# Editing a minibinder against a Micrococcaceae tail assembly chaperone

A methionine projects from a helix of this Micrococcaceae tail assembly chaperone, offering a flexible, greasy side chain to a 65-residue minibinder. The structures and binding effects described here all come from computation, with nothing measured in a laboratory.

Target sequence: MPVSKSRKGGRSTKKQYSFVKFEFEGFNDPFELPSFEQMPIGIIEAMEKGNISKIVGWLDSAGVDKSTLDDFRELSQEEVMPFTEAWGNGQPVGLGNSES

Starting binder: SEEEEEAEELDRILTREIRYLLRRFLRLIAEGSRGAERESEPVLPILIGLSLYRIAARAARAAAQ

A model of the two together, with the target as the first chain:
């Protein structure tokens, strides 16, 4: 069955990411990153392939500011596992600043 | 050299573990979405951590030549 190739594609509305916030030893500012639960399947695949450009591109498109991305790029090999643990245990953003 | 051999062995080990975790994560999603998602939360952080660790290890080797 030939089908129309005319698709809009993509999300119908802009995705809003839920962020978590955590401090990490050795950095002046806390990290604010999207929660793991919101990582797209395509980025999980990029993780397995070691495609750091796609991973960083996703963080940028999700709204992580440039200075935070610069700090992320400075992580050393030995810091990665504890950093990921802190990220997974981060505090949801908005608990202290939200009206709700 | 011994340092290059150790780094290559670490990379092979990490690659094997990362691929195993990815296959397990995807299999759990395909077989039972709601339950697999809850069980896969520990798998996903470990997969992410090991993947970023391998990326950092590769970057360190590239810098050292």
């Amino acid at each position: 069955m030939p089908v129309s190739k005319s698709r809009k594609g993509g999300r119908s509305t802009k995705k809003q990411y839920s962020f978590v916030k955590f401090e990490f030893e050795g950095f002046n500012d806390p990290f604010e990153l999207p929660s793991f639960e919101q990582m797209p399947i395509g980025i999980i695949e990029a993780m397995e392939k070691g495609n750091i450009s796609k991973i960083v591109g996703w963080l940028d498109s999700a709204g992580v500011d440039k200075s935070t991305l610069d700090d992320f790029r400075e992580l050393s090999q030995e810091e990665v596992m504890p950093f990921t643990e802190a990220w997974g245990n981060g505090q949801p953003v908005g608990l202290g600043n939200s009206e709700s | 050299s011994e340092e290059e051999e150790e780094a290559e062995e670490l990379d092979r080990i990490l690659t094997r573990e990362i691929r195993y975790l990815l296959r397990r994560f995807l299999r759990l999603i395909a077989e039972g979405s709601r339950g697999a998602e809850r069980e896969s939360e520990p798998v996903l952080p470990i997969l992410i951590g090991l993947s970023l660790y391998r990326i950092a290890a590769r970057a360190a080797r590239a810098a050292a030549q």

That methionine is the target's M47, which meets I48, S51 and L52 on the binder's second helix. The same helix reaches target F36, Q77 and M81, while the binder's first helix lies against target I44 and E48. Each trial edits the binder and is compared with the parent sequence, the best design up to that point.

## Trial 1: L47V/I55V/A56I

The binder is changed by L47V/I55V/A56I, and a large loss of binding is predicted. In the parent sequence, L47 grazes target I44, I55 rests against target G50 and I52, and A56 meets target Q77. The variant has no reliable placement. Shortening two side chains while enlarging a third may spoil the fit, but the effects cannot be separated.

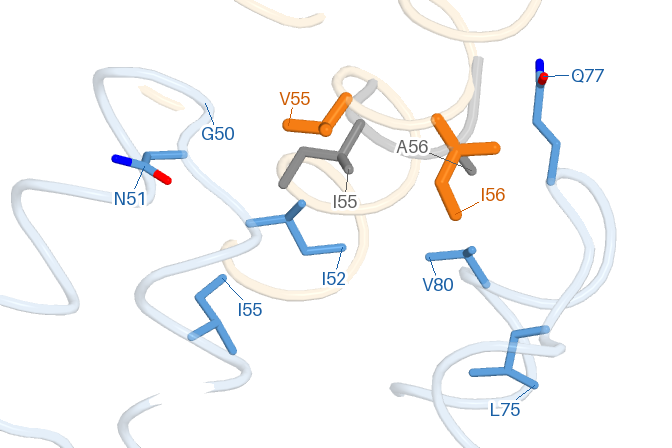
I55V and A56I near target G50, I52 and Q77, with old side chains gray, new ones orange and target residues blue. These views use one predicted model apiece and draw its polar contacts as dashes; a bond that most other predictions lack is treated as absent in the text.

## Trial 2: G49P

G49P is likely to be highly detrimental to binding. The glycine sits in the second helix, only brushing target V80, M81 and T84, and with proline the binder finds no dependable pose. Proline lacks a backbone amide hydrogen, so it probably distorts the helix where it faces the target.

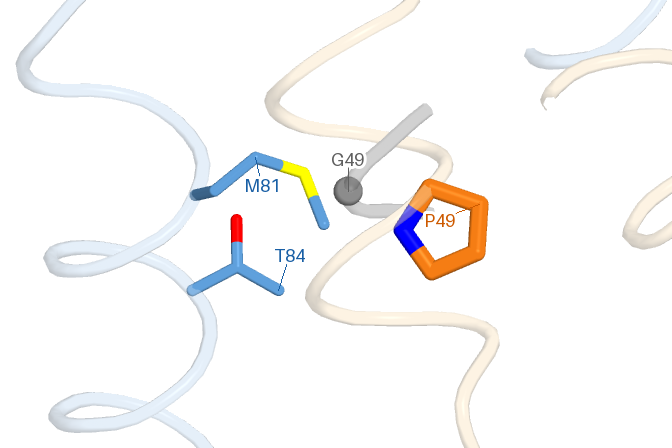
G49P, laid onto the parent's pose, beside target M81 and T84.

## Trial 3: L10I/L50N/L52F

For L10I/L50N/L52F, the computed verdict is strongly detrimental. L10, in the first helix, has no lasting target contact, whereas L50 leans on target M81 and L52 on target M47 and F72. The variant's position is uncertain. Polar asparagine may suit a methionine poorly, and phenylalanine may crowd the space that leucine fills.

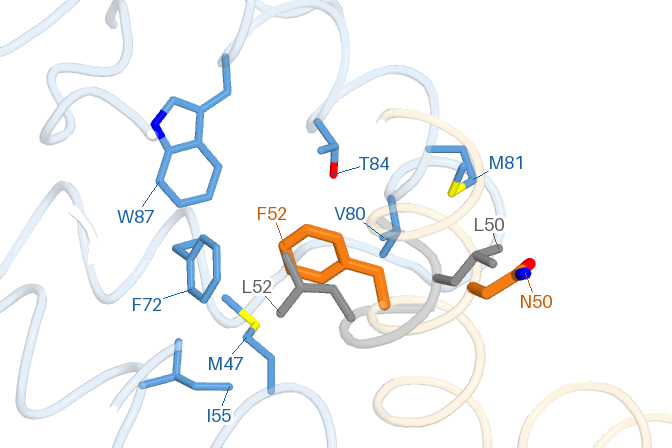
L52F and L50N, laid onto the parent's pose, near target M47, F72 and M81.

## Trial 4: Y53V

With Y53V, predicted binding is impaired. The tyrosine hydrogen-bonds to target Q77 and lies against both Q77 and M81, while the valine variant cannot be placed with confidence. Valine has neither the reach of the ring nor its hydroxyl, and either loss could matter.

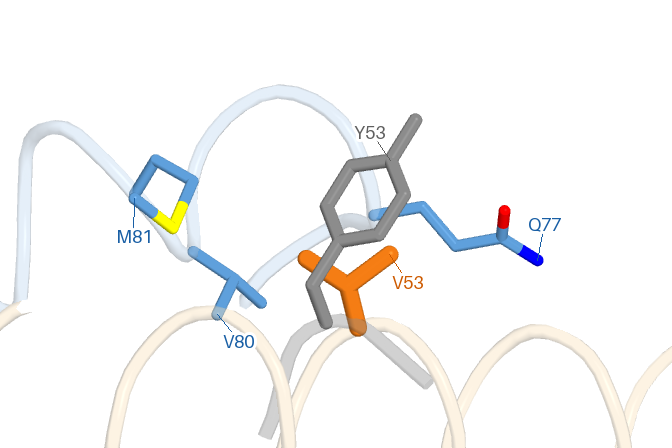
Y53V opposite target Q77, V80 and M81.

## Trial 5: G49Q

Relative to the parent sequence, G49Q is likely beneficial for binding. Where glycine hardly reached the target, glutamine nestles against target M81 and T84 and hydrogen-bonds to the M81 backbone. Binder I48 gives up its contact with T84, but filling the gap with a helix-friendly side chain seems to outweigh that. G49Q is carried forward.

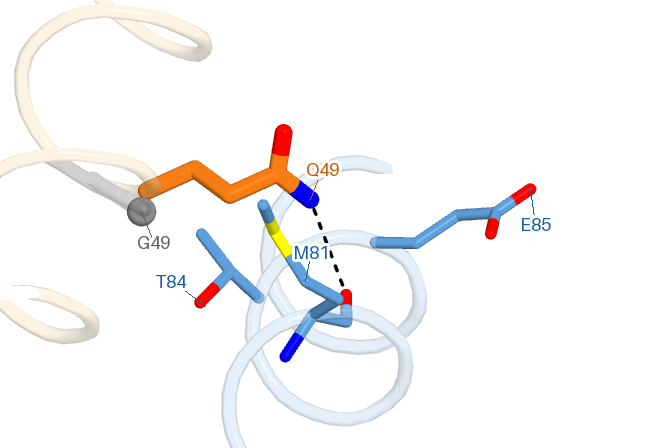
G49Q alongside target M81, T84 and E85.

## Trial 6: P45H

The modelled verdict on P45H is beneficial. Proline touches only target F36, and histidine keeps that contact while extending to target E85 and G88. Elsewhere, binder A57 loses touch with target Q77, and binder E41 comes near the like-charged target E37. The imidazole ring's wider coverage plausibly pays for both, and P45H joins the parent sequence.

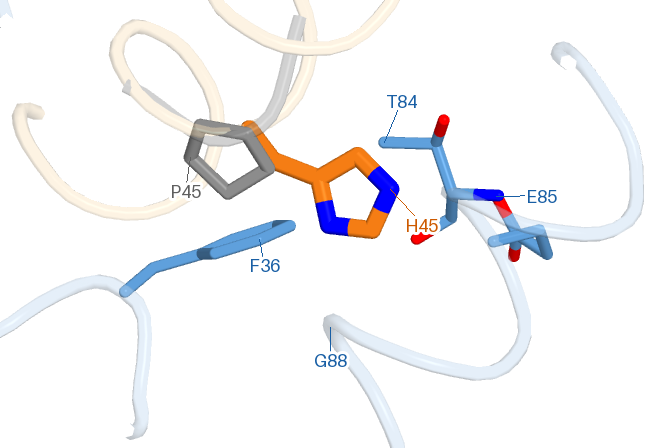
P45H among target F36, T84, E85 and G88.

## Trial 7: H45R/I48P/Q49G

Changing the binder by H45R/I48P/Q49G brings a severe predicted impairment. No credible pose remains in place of the contacts of H45 with target F36, E85 and G88, of I48 with target F36, M39 and M47, and of Q49 with target M81 and T84. A proline followed by glycine could unsettle the helix, though the edits also undo both earlier gains.

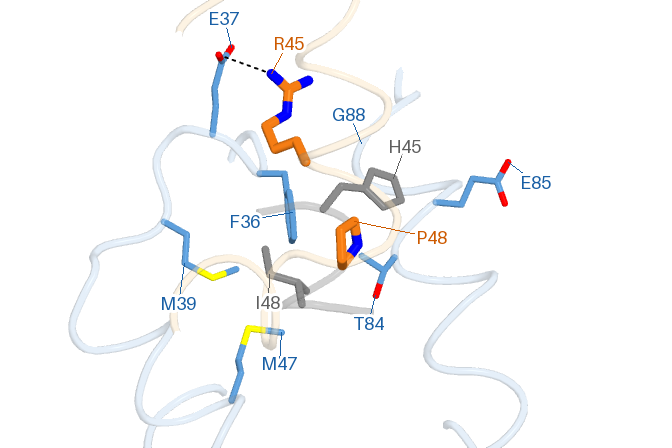
H45R and I48P near target F36, M39, M47 and E85.

## Trial 8: R54Y

R54Y is expected to harm binding greatly. The arginine hydrogen-bonds to the backbone of target E48, and without it the binder has no settled placement. A long, flexible donor suits a backbone carbonyl, and its positive charge may complement the glutamate. Rigid, neutral tyrosine probably cannot do the same job.

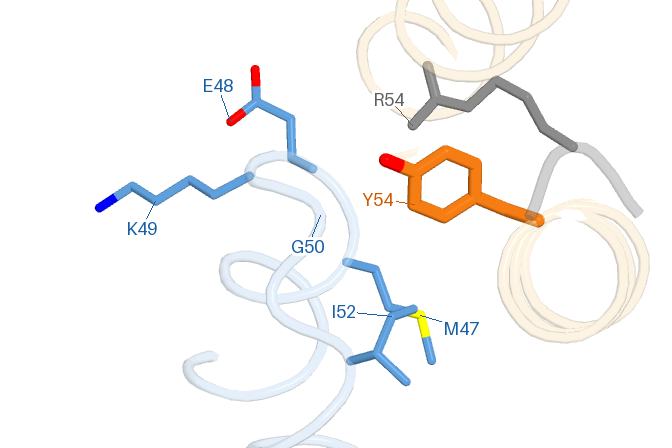
R54Y near target M47, E48 and K49.

## Trial 9: L52G/I55V/A60M

L52G/I55V/A60M receives a strongly detrimental prediction. L52 covers target M47, I55 meets target G50 and I52, and A60 just skims target Q77. The variant yields no trustworthy pose. Glycine removes a whole hydrophobic side chain and loosens the helix, making it a reasonable suspect, although I55V also appeared in the losing first trial.

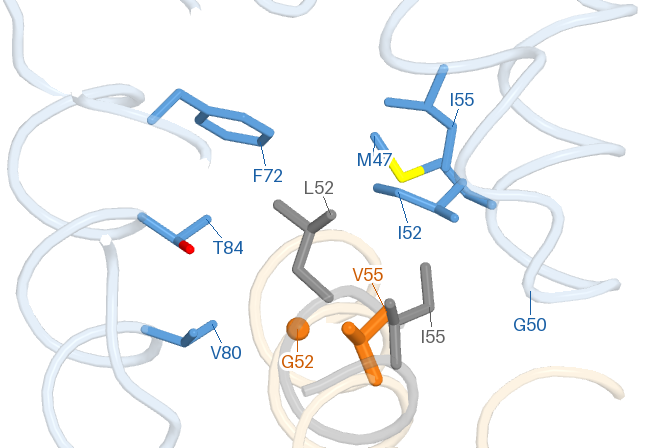
L52G and I55V, laid onto the parent's pose, near target M47, G50 and I52.

## Trial 10: L52Q/A56S/R58Y

After L52Q/A56S/R58Y, computed binding falls sharply. The edits replace L52 against target M47, A56 against target Q77, and R58 at the fringe of target K49, and the binder's placement becomes unreliable. Glutamine may be too polar beside the methionine. Aromatic, absent and polar side chains at position 52 have each accompanied a loss, though always with other edits.

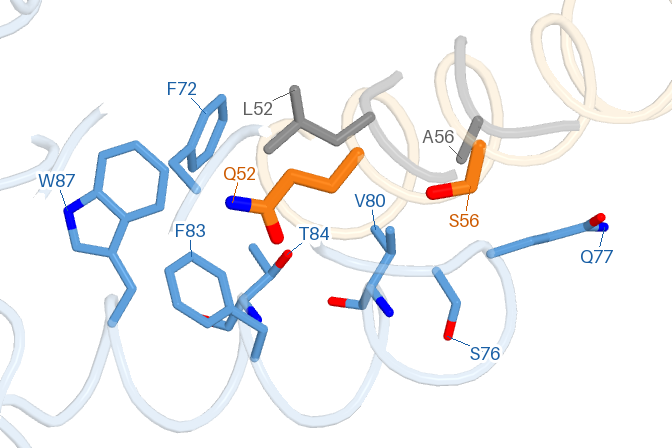
L52Q and A56S, laid onto the parent's pose, near target F72, Q77 and V80.

## Trial 11: I46R/I48V

I46R/I48V is likely to benefit binding. I46 has no steady target contact, and arginine only grazes target M81. The smaller V48 keeps isoleucine's contacts with target F36, M39 and M47, while binder Q49 gains a hydrogen bond to target T84. The pair may let the helix seat more comfortably, but neither edit can take the credit alone. Both are carried forward.

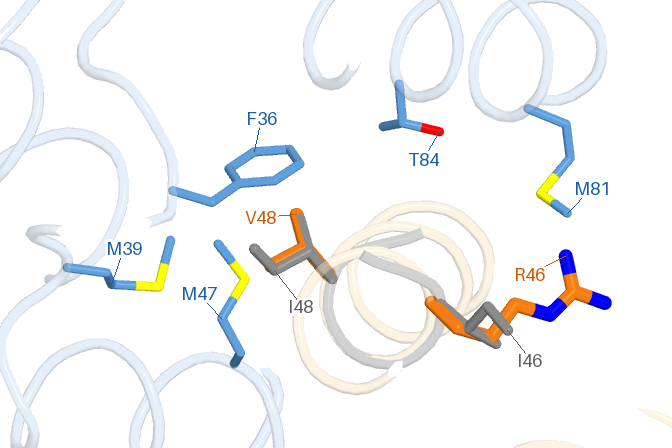
I48V and I46R near target F36, M39, M47 and M81.

## Trial 12: L22A/L47Q/Y53F

The prediction for L22A/L47Q/Y53F is a heavy loss of binding. L22 rests on target E48, L47 brushes target I44, and Y53 lies across target Q77, V80 and M81, hydrogen-bonding to Q77. The variant has no convincing pose. Phenylalanine, like valine earlier, lacks the hydroxyl, which hints that this group matters, but less hydrophobic surface at positions 22 and 47 could also be responsible.

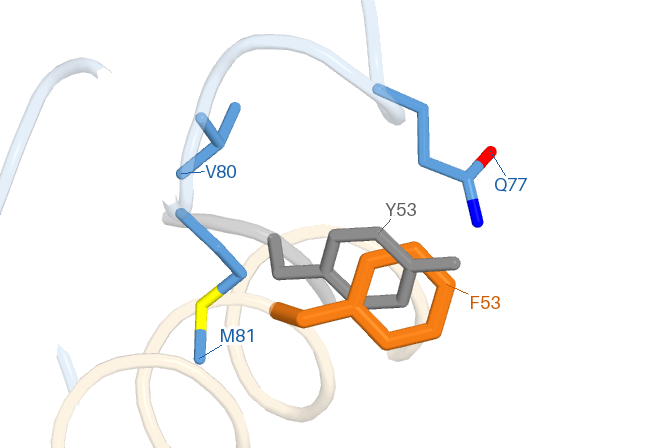
Y53F facing target Q77, V80 and M81.

## Trial 13: F25L/A57E/A60R

The binder takes on F25L/A57E/A60R, and a large impairment is predicted. Leucine keeps phenylalanine's contact with target I44. A57, which touches target Q77 again in the current parent sequence, becomes a glutamate that also hydrogen-bonds to it. R60 skims Q77 as alanine did. These contacts do not explain the loss.

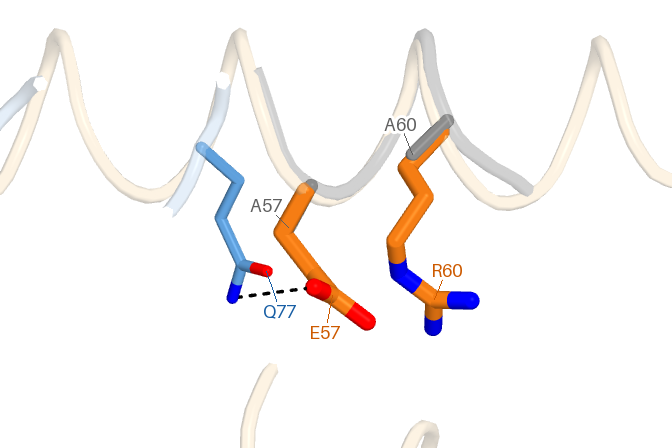
A57E and A60R around target Q77.

## Trial 14: F25Y/L47F/A59E

F25Y/L47F/A59E is expected to improve binding. Where L47 merely brushed target I44, F47 spreads over target I44, M47 and E48. Y25 touches I44 more lightly than F25 did, E59 makes a new, faint contact with target I52, and binder S51 loses its hydrogen bond to the target M47 backbone. The broad phenyl ring is a plausible source of the gain, though it is not tested alone. All three edits enter the parent sequence.

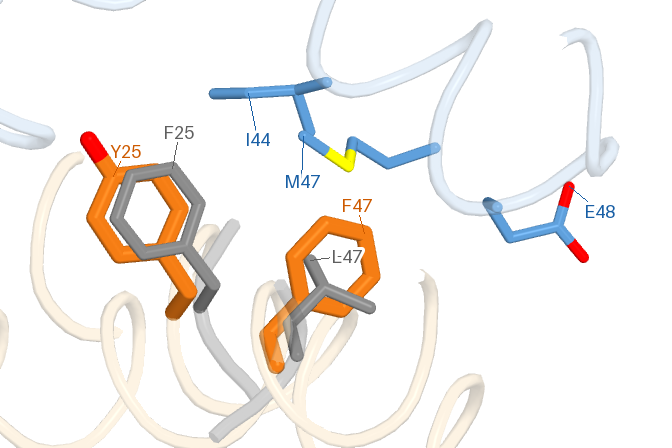
L47F and F25Y beside target I44, M47 and E48.

## Trial 15: F47Y/A56T/E59L

The computed verdict on F47Y/A56T/E59L is highly detrimental. Y47 keeps the ring's contacts and adds hydrogen bonds to the backbone of target I44 and E48. T56 reaches target V80 as well as Q77. Meanwhile, L59 loses the faint contact with target I52, and binder I18 parts from target E48. The contacts give no clear cause, though burying a hydroxyl can cost more than its hydrogen bonds return.

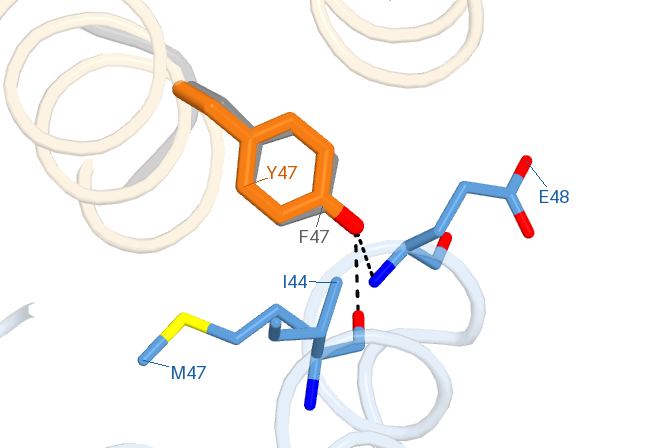
F47Y against target I44, M47 and E48.

## Trial 16: I55S/A56Y

With I55S/A56Y, modelled binding weakens. Serine still touches target I52 but loses G50. Where alanine met only target Q77, tyrosine also reaches L75 and V80 and hydrogen-bonds to the target F72 backbone. Binder Q49 adds a hydrogen bond to target E85. These additions may not offset the missing hydrophobic bulk at position 55, or the large ring may itself fit awkwardly.

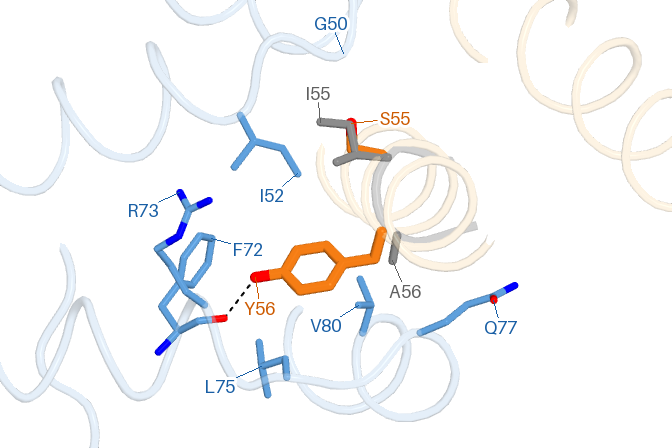
A56Y and I55S near target I52, F72, L75, Q77 and V80.

## The resulting binder

The best design comes from trial 14 and carries F25Y/P45H/I46R/L47F/I48V/G49Q/A59E. It is predicted to bind far better than the starting binder, with a confidently modelled interface.

Final binder: SEEEEEAEELDRILTREIRYLLRRYLRLIAEGSRGAERESEPVLHRFVQLSLYRIAAREARAAAQ

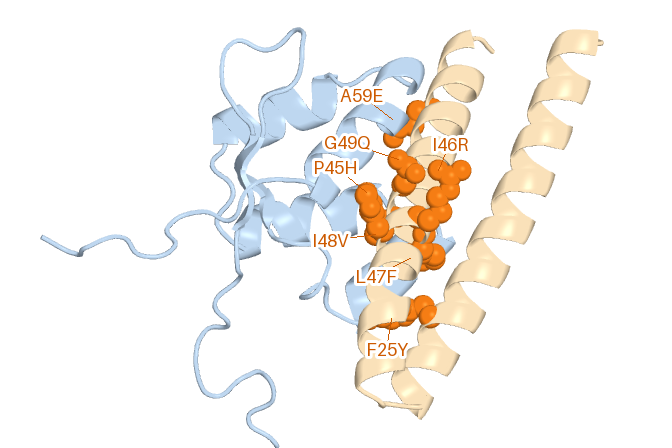
The whole final complex, with the target pale blue, the binder pale orange and side chains that differ from the start as orange spheres.

## What this target wants

The predictions favor an unbroken second helix that presents hydrophobic side chains around target M47. Binder F47 covers target I44, M47 and E48, V48 meets target F36, M39 and M47, and L52 and the small S51 also lie against M47. Binder L44 extends this surface to target F36 and I44, and I55 to target G50 and I52. From the first helix, I18 and L22 rest on target E48, and R19 forms a salt bridge with it.

Around that surface, the models favor side chains that combine reach with hydrogen bonding, and single edits give the clearest evidence here. They support histidine at binder position 45 for target F36 and the T84 to G88 stretch, glutamine at 49 for target M81 and T84, tyrosine at 53 for target Q77, and arginine at 54 for the target E48 backbone.

The predictions disfavor proline in the middle of this helix and the replacement of Y53 or R54. They also lean toward keeping L52, I55 and the small A56, though those positions were only tested in combination. Extra hydrogen bonds are not enough to recommend an edit, since several variants gain them and are still predicted to bind less well.